Target, the UBX domain of Xenopus tropicalis UBX domain-containing protein 1: KEYDQCRIQVRLLDGSALSQTFRAREQLAAVRLYVELNWPGGAPGPFNLLTSFPRRVFTEEDMEKPLQELGLVPSAVLIV

Starting nanobody: QVQLVESGGGMVQPGGSLRLSCAASGFTFSTLAMAWVRRAPGKGPEWVSTIHGGGGRAYYADSVKGRFTISRDNAKNTLYLQMNSLKPEDTALYYCARYGRGSASLSSESYKYWGQGTQVTVSS

The site centers on a target helix bearing A29, R32, L33, E36 and L37, flanked by strand residues Q20 and F22 and the acidic E60 and E64. The binder meets it mainly through its CDR2 and CDR3 loops. Each chain is numbered sequentially, without an antibody numbering scheme.

All structures, and all gains, losses and ties, are computed rather than measured. Every substitution is made in the binder, on the best design so far, called the template.

## Trial 1: A104I

Problem: What does A104I, in CDR3, do to the starting design?

Solution: Predicted binding is improved, and the variant becomes the template. Like alanine, isoleucine rests against target Q20 and F22. Its larger nonpolar surface may outweigh the loss of the hydrogen bond from binder G102's backbone to target Q20.

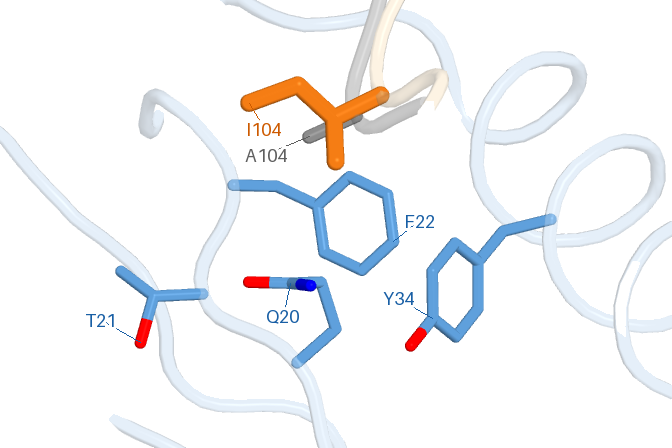
A104I with target Q20, T21, F22 and Y34; close-ups show the old side chain gray, the new one orange and target residues blue. These views use one predicted model apiece and draw its polar contacts as dashes; the text follows the consensus of the predictions, so the two can differ.

## Trial 2: Y59N

Problem: How does the CDR2 substitution Y59N fare?

Solution: It is predicted to impair binding severely. Tyrosine lies against target A29 and M63 and hydrogen-bonds to R32. The variant cannot be placed reliably, but asparagine is probably too short to do both jobs.

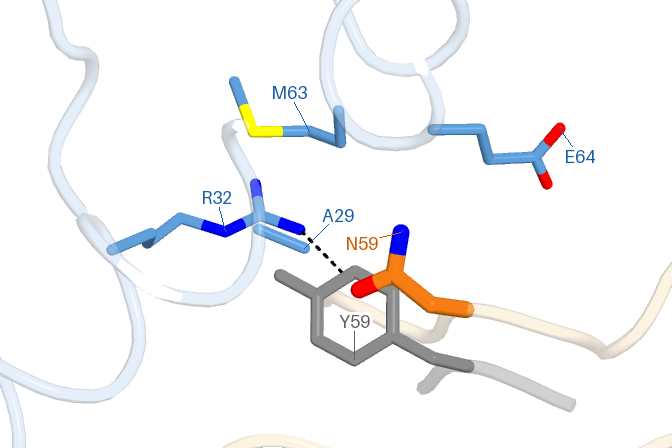
Y59N with target A29, R32, M63 and E64.

## Trial 3: R57N

Problem: What follows from removing a CDR2 charge with R57N?

Solution: Predicted binding is greatly reduced, with no dependable pose. Although arginine presses against the like-charged target R32, it forms a salt bridge with E60 and hydrogen-bonds to N48 and the F47 backbone. Asparagine presumably lacks that reach.

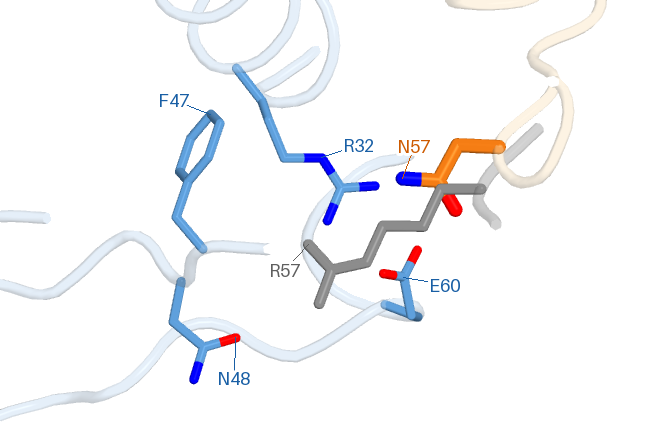
R57N with target R32, F47, N48 and E60.

## Trial 4: R57Y

Problem: What if R57Y puts a ring there?

Solution: This is predicted to stabilize the complex, and Y57 enters the template. Tyrosine gives up the bonds to target E60 and N48, keeps the R32 contact and F47 backbone bond, and adds packing against P46. A neutral ring likely suits this surface by covering it without repelling R32.

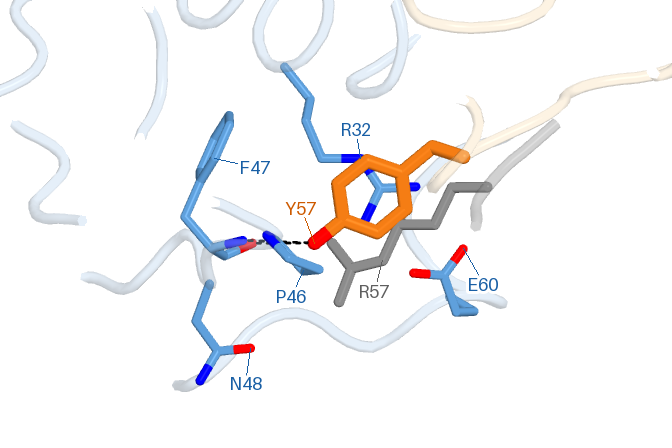
R57Y with target R32, P46, F47, N48 and E60.

## Trial 5: Y111F

Problem: Does removing a CDR3 hydroxyl with Y111F matter?

Solution: Predicted binding is essentially unchanged, and the template keeps Y111. Neither ring makes lasting contact with the target.

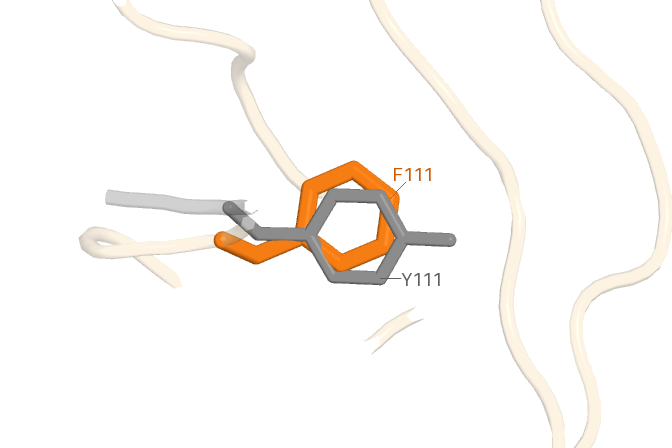
Y111F, with no target residue near enough to draw.

## Trial 6: Y57V

Problem: How does Y57V, a small branched side chain in CDR2, compare?

Solution: The variant is a far poorer predicted binder. Valine only grazes target R32, losing tyrosine's packing against P46 and its bond to the F47 backbone. Binder R101 also loses a hydrogen bond to the target L37 backbone.

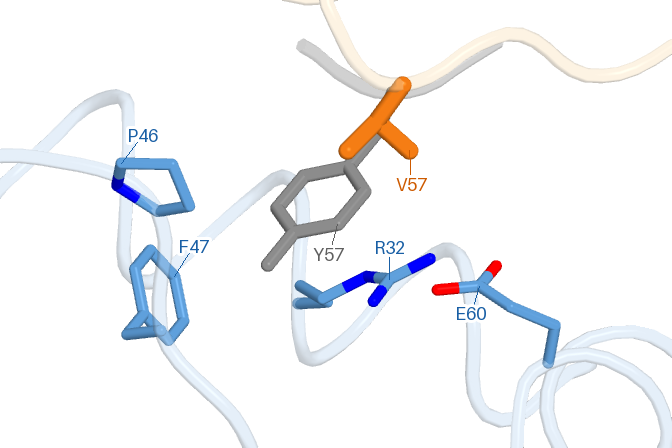
Y57V with target R32, P46, F47 and E60.

## Trial 7: G53Y, G54L, S103N, L106Q

Problem: What happens when G53Y and G54L in CDR2 join S103N and L106Q in CDR3?

Solution: The set is predicted to be very harmful, leaving the pose uncertain. In the template, G53's backbone hydrogen-bonds to target E36, while the other three only brush the target. Bulky replacements for the glycines may crowd E36, but no single substitution can be blamed.

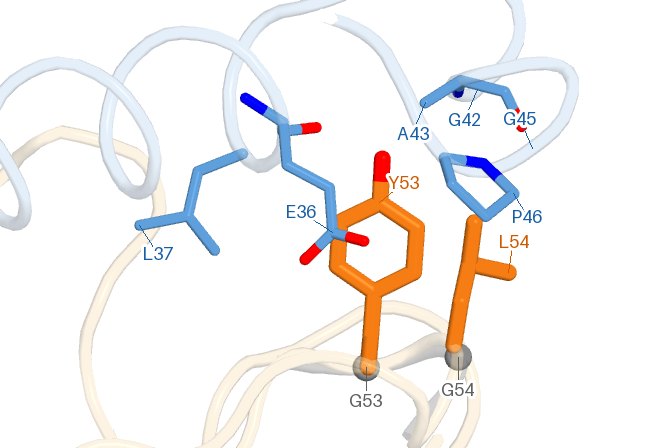
G53Y and G54L, laid onto the template's pose, with target E36, L37, G42, A43, G45 and P46.

## Trial 8: L32V

Problem: What is the effect of L32V in CDR1?

Solution: It is predicted to be harmless but brings no clear gain, so the template stands. Both side chains merely skim target L37, suggesting a peripheral position.

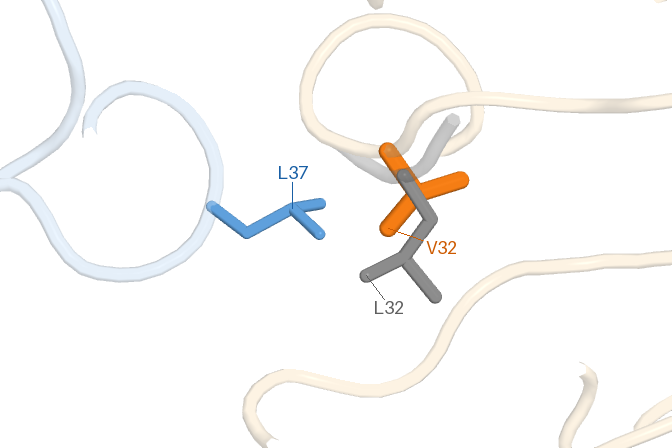
L32V with target L37.

## Trial 9: Y57L

Problem: How does the CDR2 substitution Y57L affect the complex?

Solution: Predicted binding is reduced, though less than with valine. Leucine still packs against target R32, perhaps explaining the milder loss, but lacks tyrosine's P46 and F47 contacts. New packing between binder L106 and target A29 does not compensate.

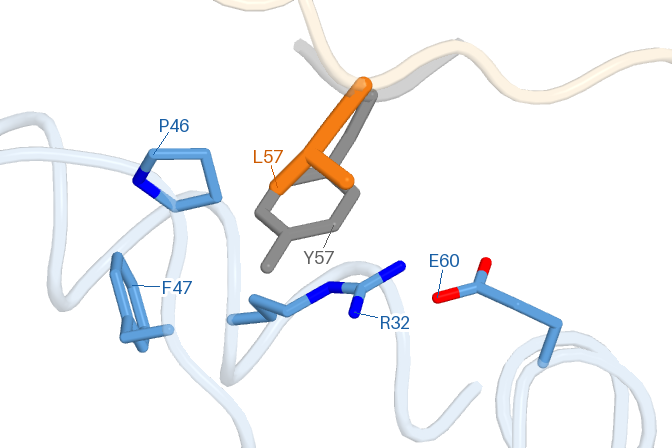
Y57L with target R32, P46, F47 and E60.

## Trial 10: L32Y, Y57W, I104A, L106I

Problem: What comes of combining L32Y, Y57W, I104A and L106I across all three CDRs?

Solution: The result is a better predicted binder, and all four enter the template. W57 spreads over target R32, P46 and F47 and hydrogen-bonds to E60 in place of the F47 backbone. I106 settles against target A29, A30 and L33, which leucine only brushes. Y32 remains marginal at target L37.

With A104 back, packing against target Y34 goes and binder G102 regains its bond to target Q20. Binder Y59 loses its packing against target R32, while binder D62 no longer sits near the like-charged target E64. Fuller packing at 57 and 106 plausibly helps, but the credit belongs to the set.

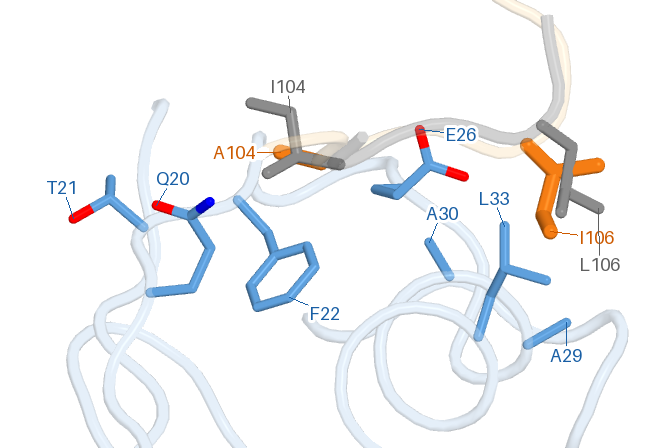
I104A and L106I with target Q20, T21, F22, E26, A29, A30 and L33.

## Trial 11: Y99F

Problem: Does removing another CDR3 hydroxyl with Y99F matter?

Solution: It is predicted to destabilize the complex greatly, and no reliable pose emerges. Y99 packs against target L33, as phenylalanine should be able to, so the contacts do not explain this result.

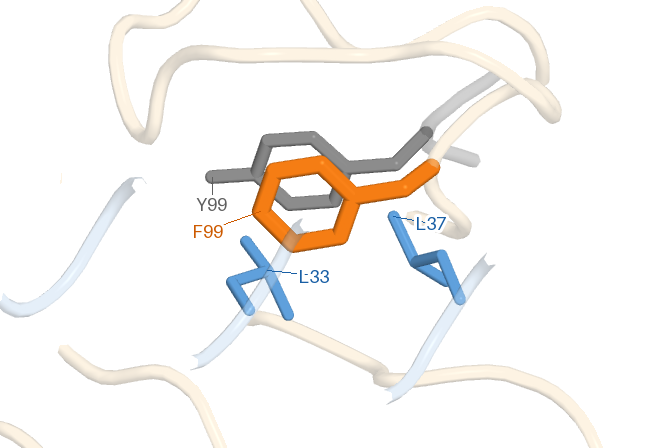
Y99F with target L33 and L37.

## Trial 12: Y59I, Y99H, S103D, I106V

Problem: How does Y59I in CDR2 fare alongside Y99H, S103D and I106V in CDR3?

Solution: Predicted binding is sharply reduced, and the binder's placement is unresolved. Template residues Y59, Y99 and I106 together cover target A29, A30 and L33, with Y59 also bonding to R32; S103 lightly touches target Q20 and Y34. Other substitutions at 59 and 99 are damaging alone, making those positions plausible but unproven causes.

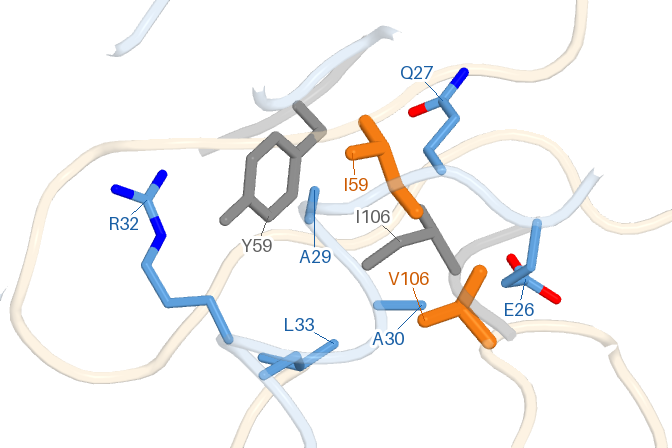
I106V and Y59I with target E26, Q27, A29, A30, R32 and L33.

## Trial 13: H52K

Problem: What does adding a positive charge to CDR2 with H52K do?

Solution: It is predicted to impair binding strongly. Lysine replaces histidine's hydrogen bond to target E36 with a salt bridge, but no longer packs against R32 or L33. Binder A33 and I106 also lose their packing against target L33, and W57 its bond to target E60. The compact ring apparently matters more than the charge pair.

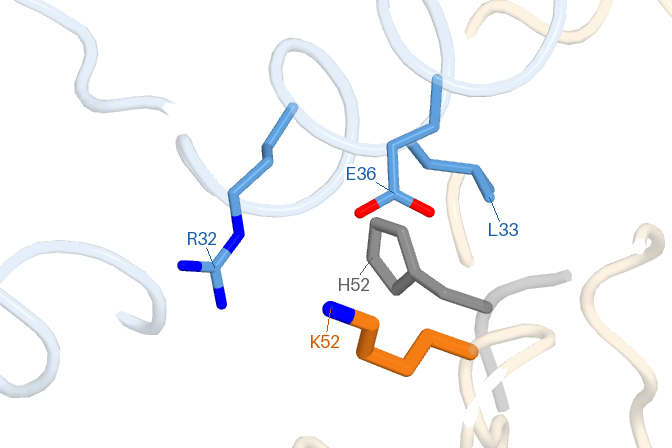
H52K with target R32, L33 and E36.

## Trial 14: A104L

Problem: How does A104L in CDR3 compare with the template?

Solution: It gives a poorer predicted binder. Leucine keeps the target Q20 and F22 contacts and adds Y34, while binder G102 loses its bond to Q20. Isoleucine makes a similar trade favorably in trial 1, so contacts alone do not explain the difference; branching or the changed template may matter.

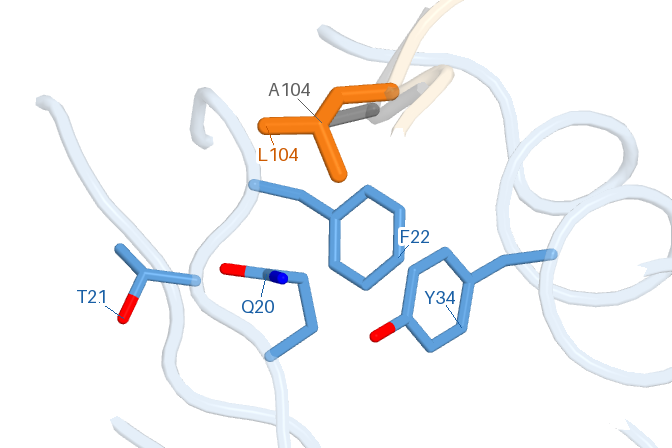
A104L with target Q20, T21, F22 and Y34.

## Trial 15: Y59W

Problem: What happens when Y59W enlarges a CDR2 ring?

Solution: The substitution is predicted to be very harmful. Tryptophan still meets target A29 but lacks the hydrogen bond to R32. Binder I106 loses its packing against target L33, and binder D62 approaches the like-charged target E64. Together with Y59N, this suggests that tyrosine's shape and hydroxyl placement both count.

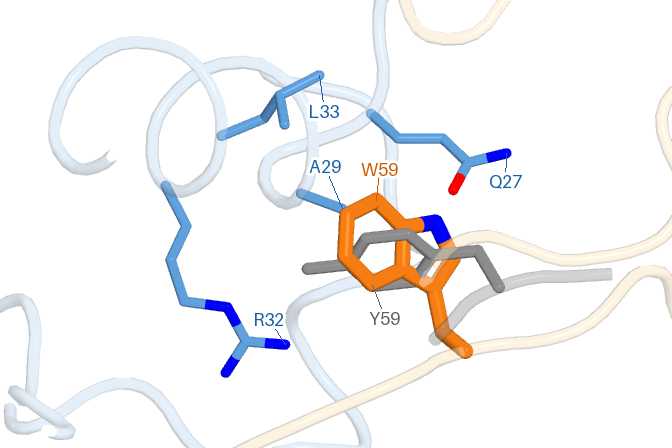
Y59W with target Q27, A29, R32 and L33.

## Trial 16: W57R

Problem: What does restoring the starting CDR2 residue with W57R do?

Solution: It is predicted to destabilize the complex. Arginine forms a salt bridge with target E60 and bonds to the F47 backbone, and binder T50 gains contact with target L33. However, packing against target P46 and F47 disappears and a positive charge returns beside R32, which probably costs more.

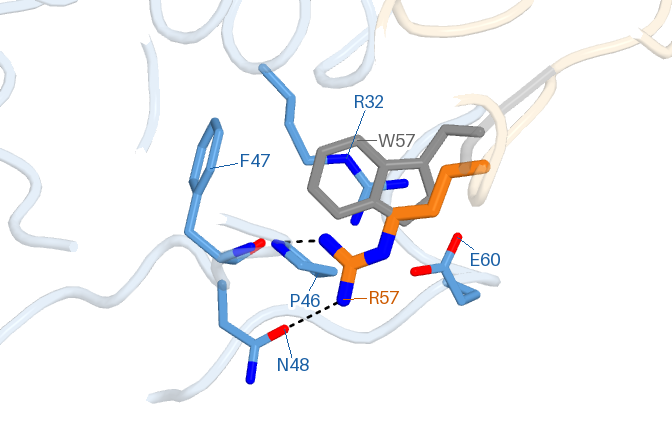
W57R with target R32, P46, F47, N48 and E60.

## Trial 17: Y32N, G53V, R101H, I106L

Problem: What is the joint effect of Y32N, G53V, R101H and I106L, spanning the three CDRs?

Solution: Predicted binding is greatly reduced. V53 keeps the backbone bond to target E36 and adds packing there, H101 retains the bonds to target L37 and N38, and N32 loses a faint contact with target L37. L106 packs against target A30 but not A29 or L33, and binder A33 also loses target L33. Thinner coverage of the helix may be responsible, though no substitution is isolated.

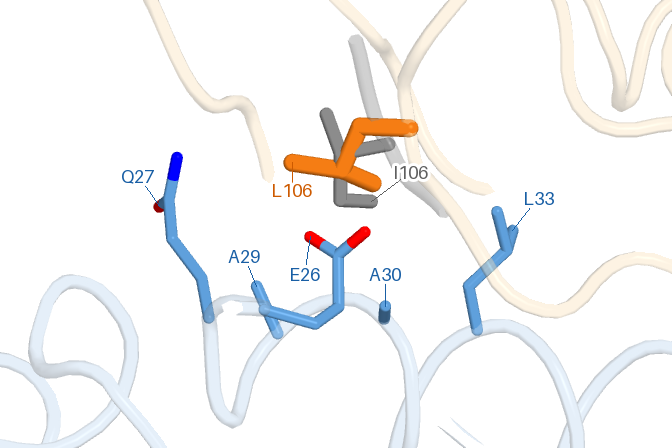
I106L with target E26, Q27, A29, A30 and L33.

## The final design

The best design is the template from trial 10: QVQLVESGGGMVQPGGSLRLSCAASGFTFSTYAMAWVRRAPGKGPEWVSTIHGGGGWAYYADSVKGRFTISRDNAKNTLYLQMNSLKPEDTALYYCARYGRGSASISSESYKYWGQGTQVTVSS

It differs from the start by L32Y, R57W and L106I, and is a far better predicted binder, with a confidently modelled interface.

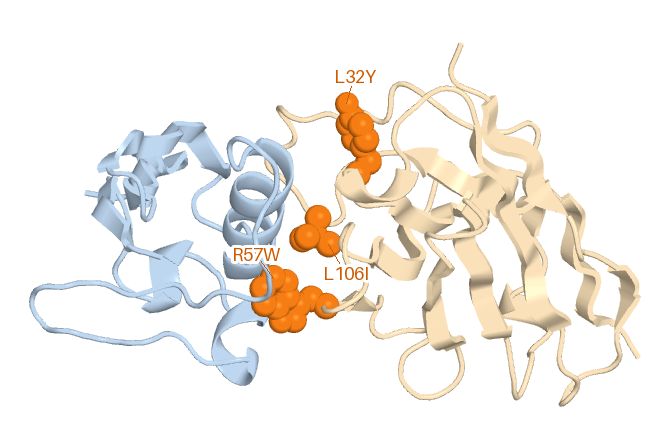
The final complex, with the target pale blue, the binder pale orange and side chains that differ from the start as orange spheres.

## What this target wants

The predictions favor rings around the target helix: binder H52 against target R32, L33 and E36, Y59 against A29 with a hydrogen bond to R32, and Y99 against L33. At binder position 57 they favor a large neutral aromatic, tryptophan or tyrosine, spanning target R32 and P46. Nonpolar I106 extends coverage of the helix, although it is never tested alone.

The modelled interface also holds backbone hydrogen bonds from binder G53, R101 and G102 to target E36, N38 and Q20, respectively, and pairs binder S105 and K65 with target E26 and E64. Binder position 104 takes alanine or, in the starting context, isoleucine, while 32 and 111 tolerate the conservative substitutions tried.

In the binder, the predictions argue against small, aliphatic or positive side chains at 57, leucine at 104 and, less certainly, bulk at G53 and G54. They strongly disfavor every replacement tried at H52, Y59 and Y99, even one that keeps a ring or adds a salt bridge.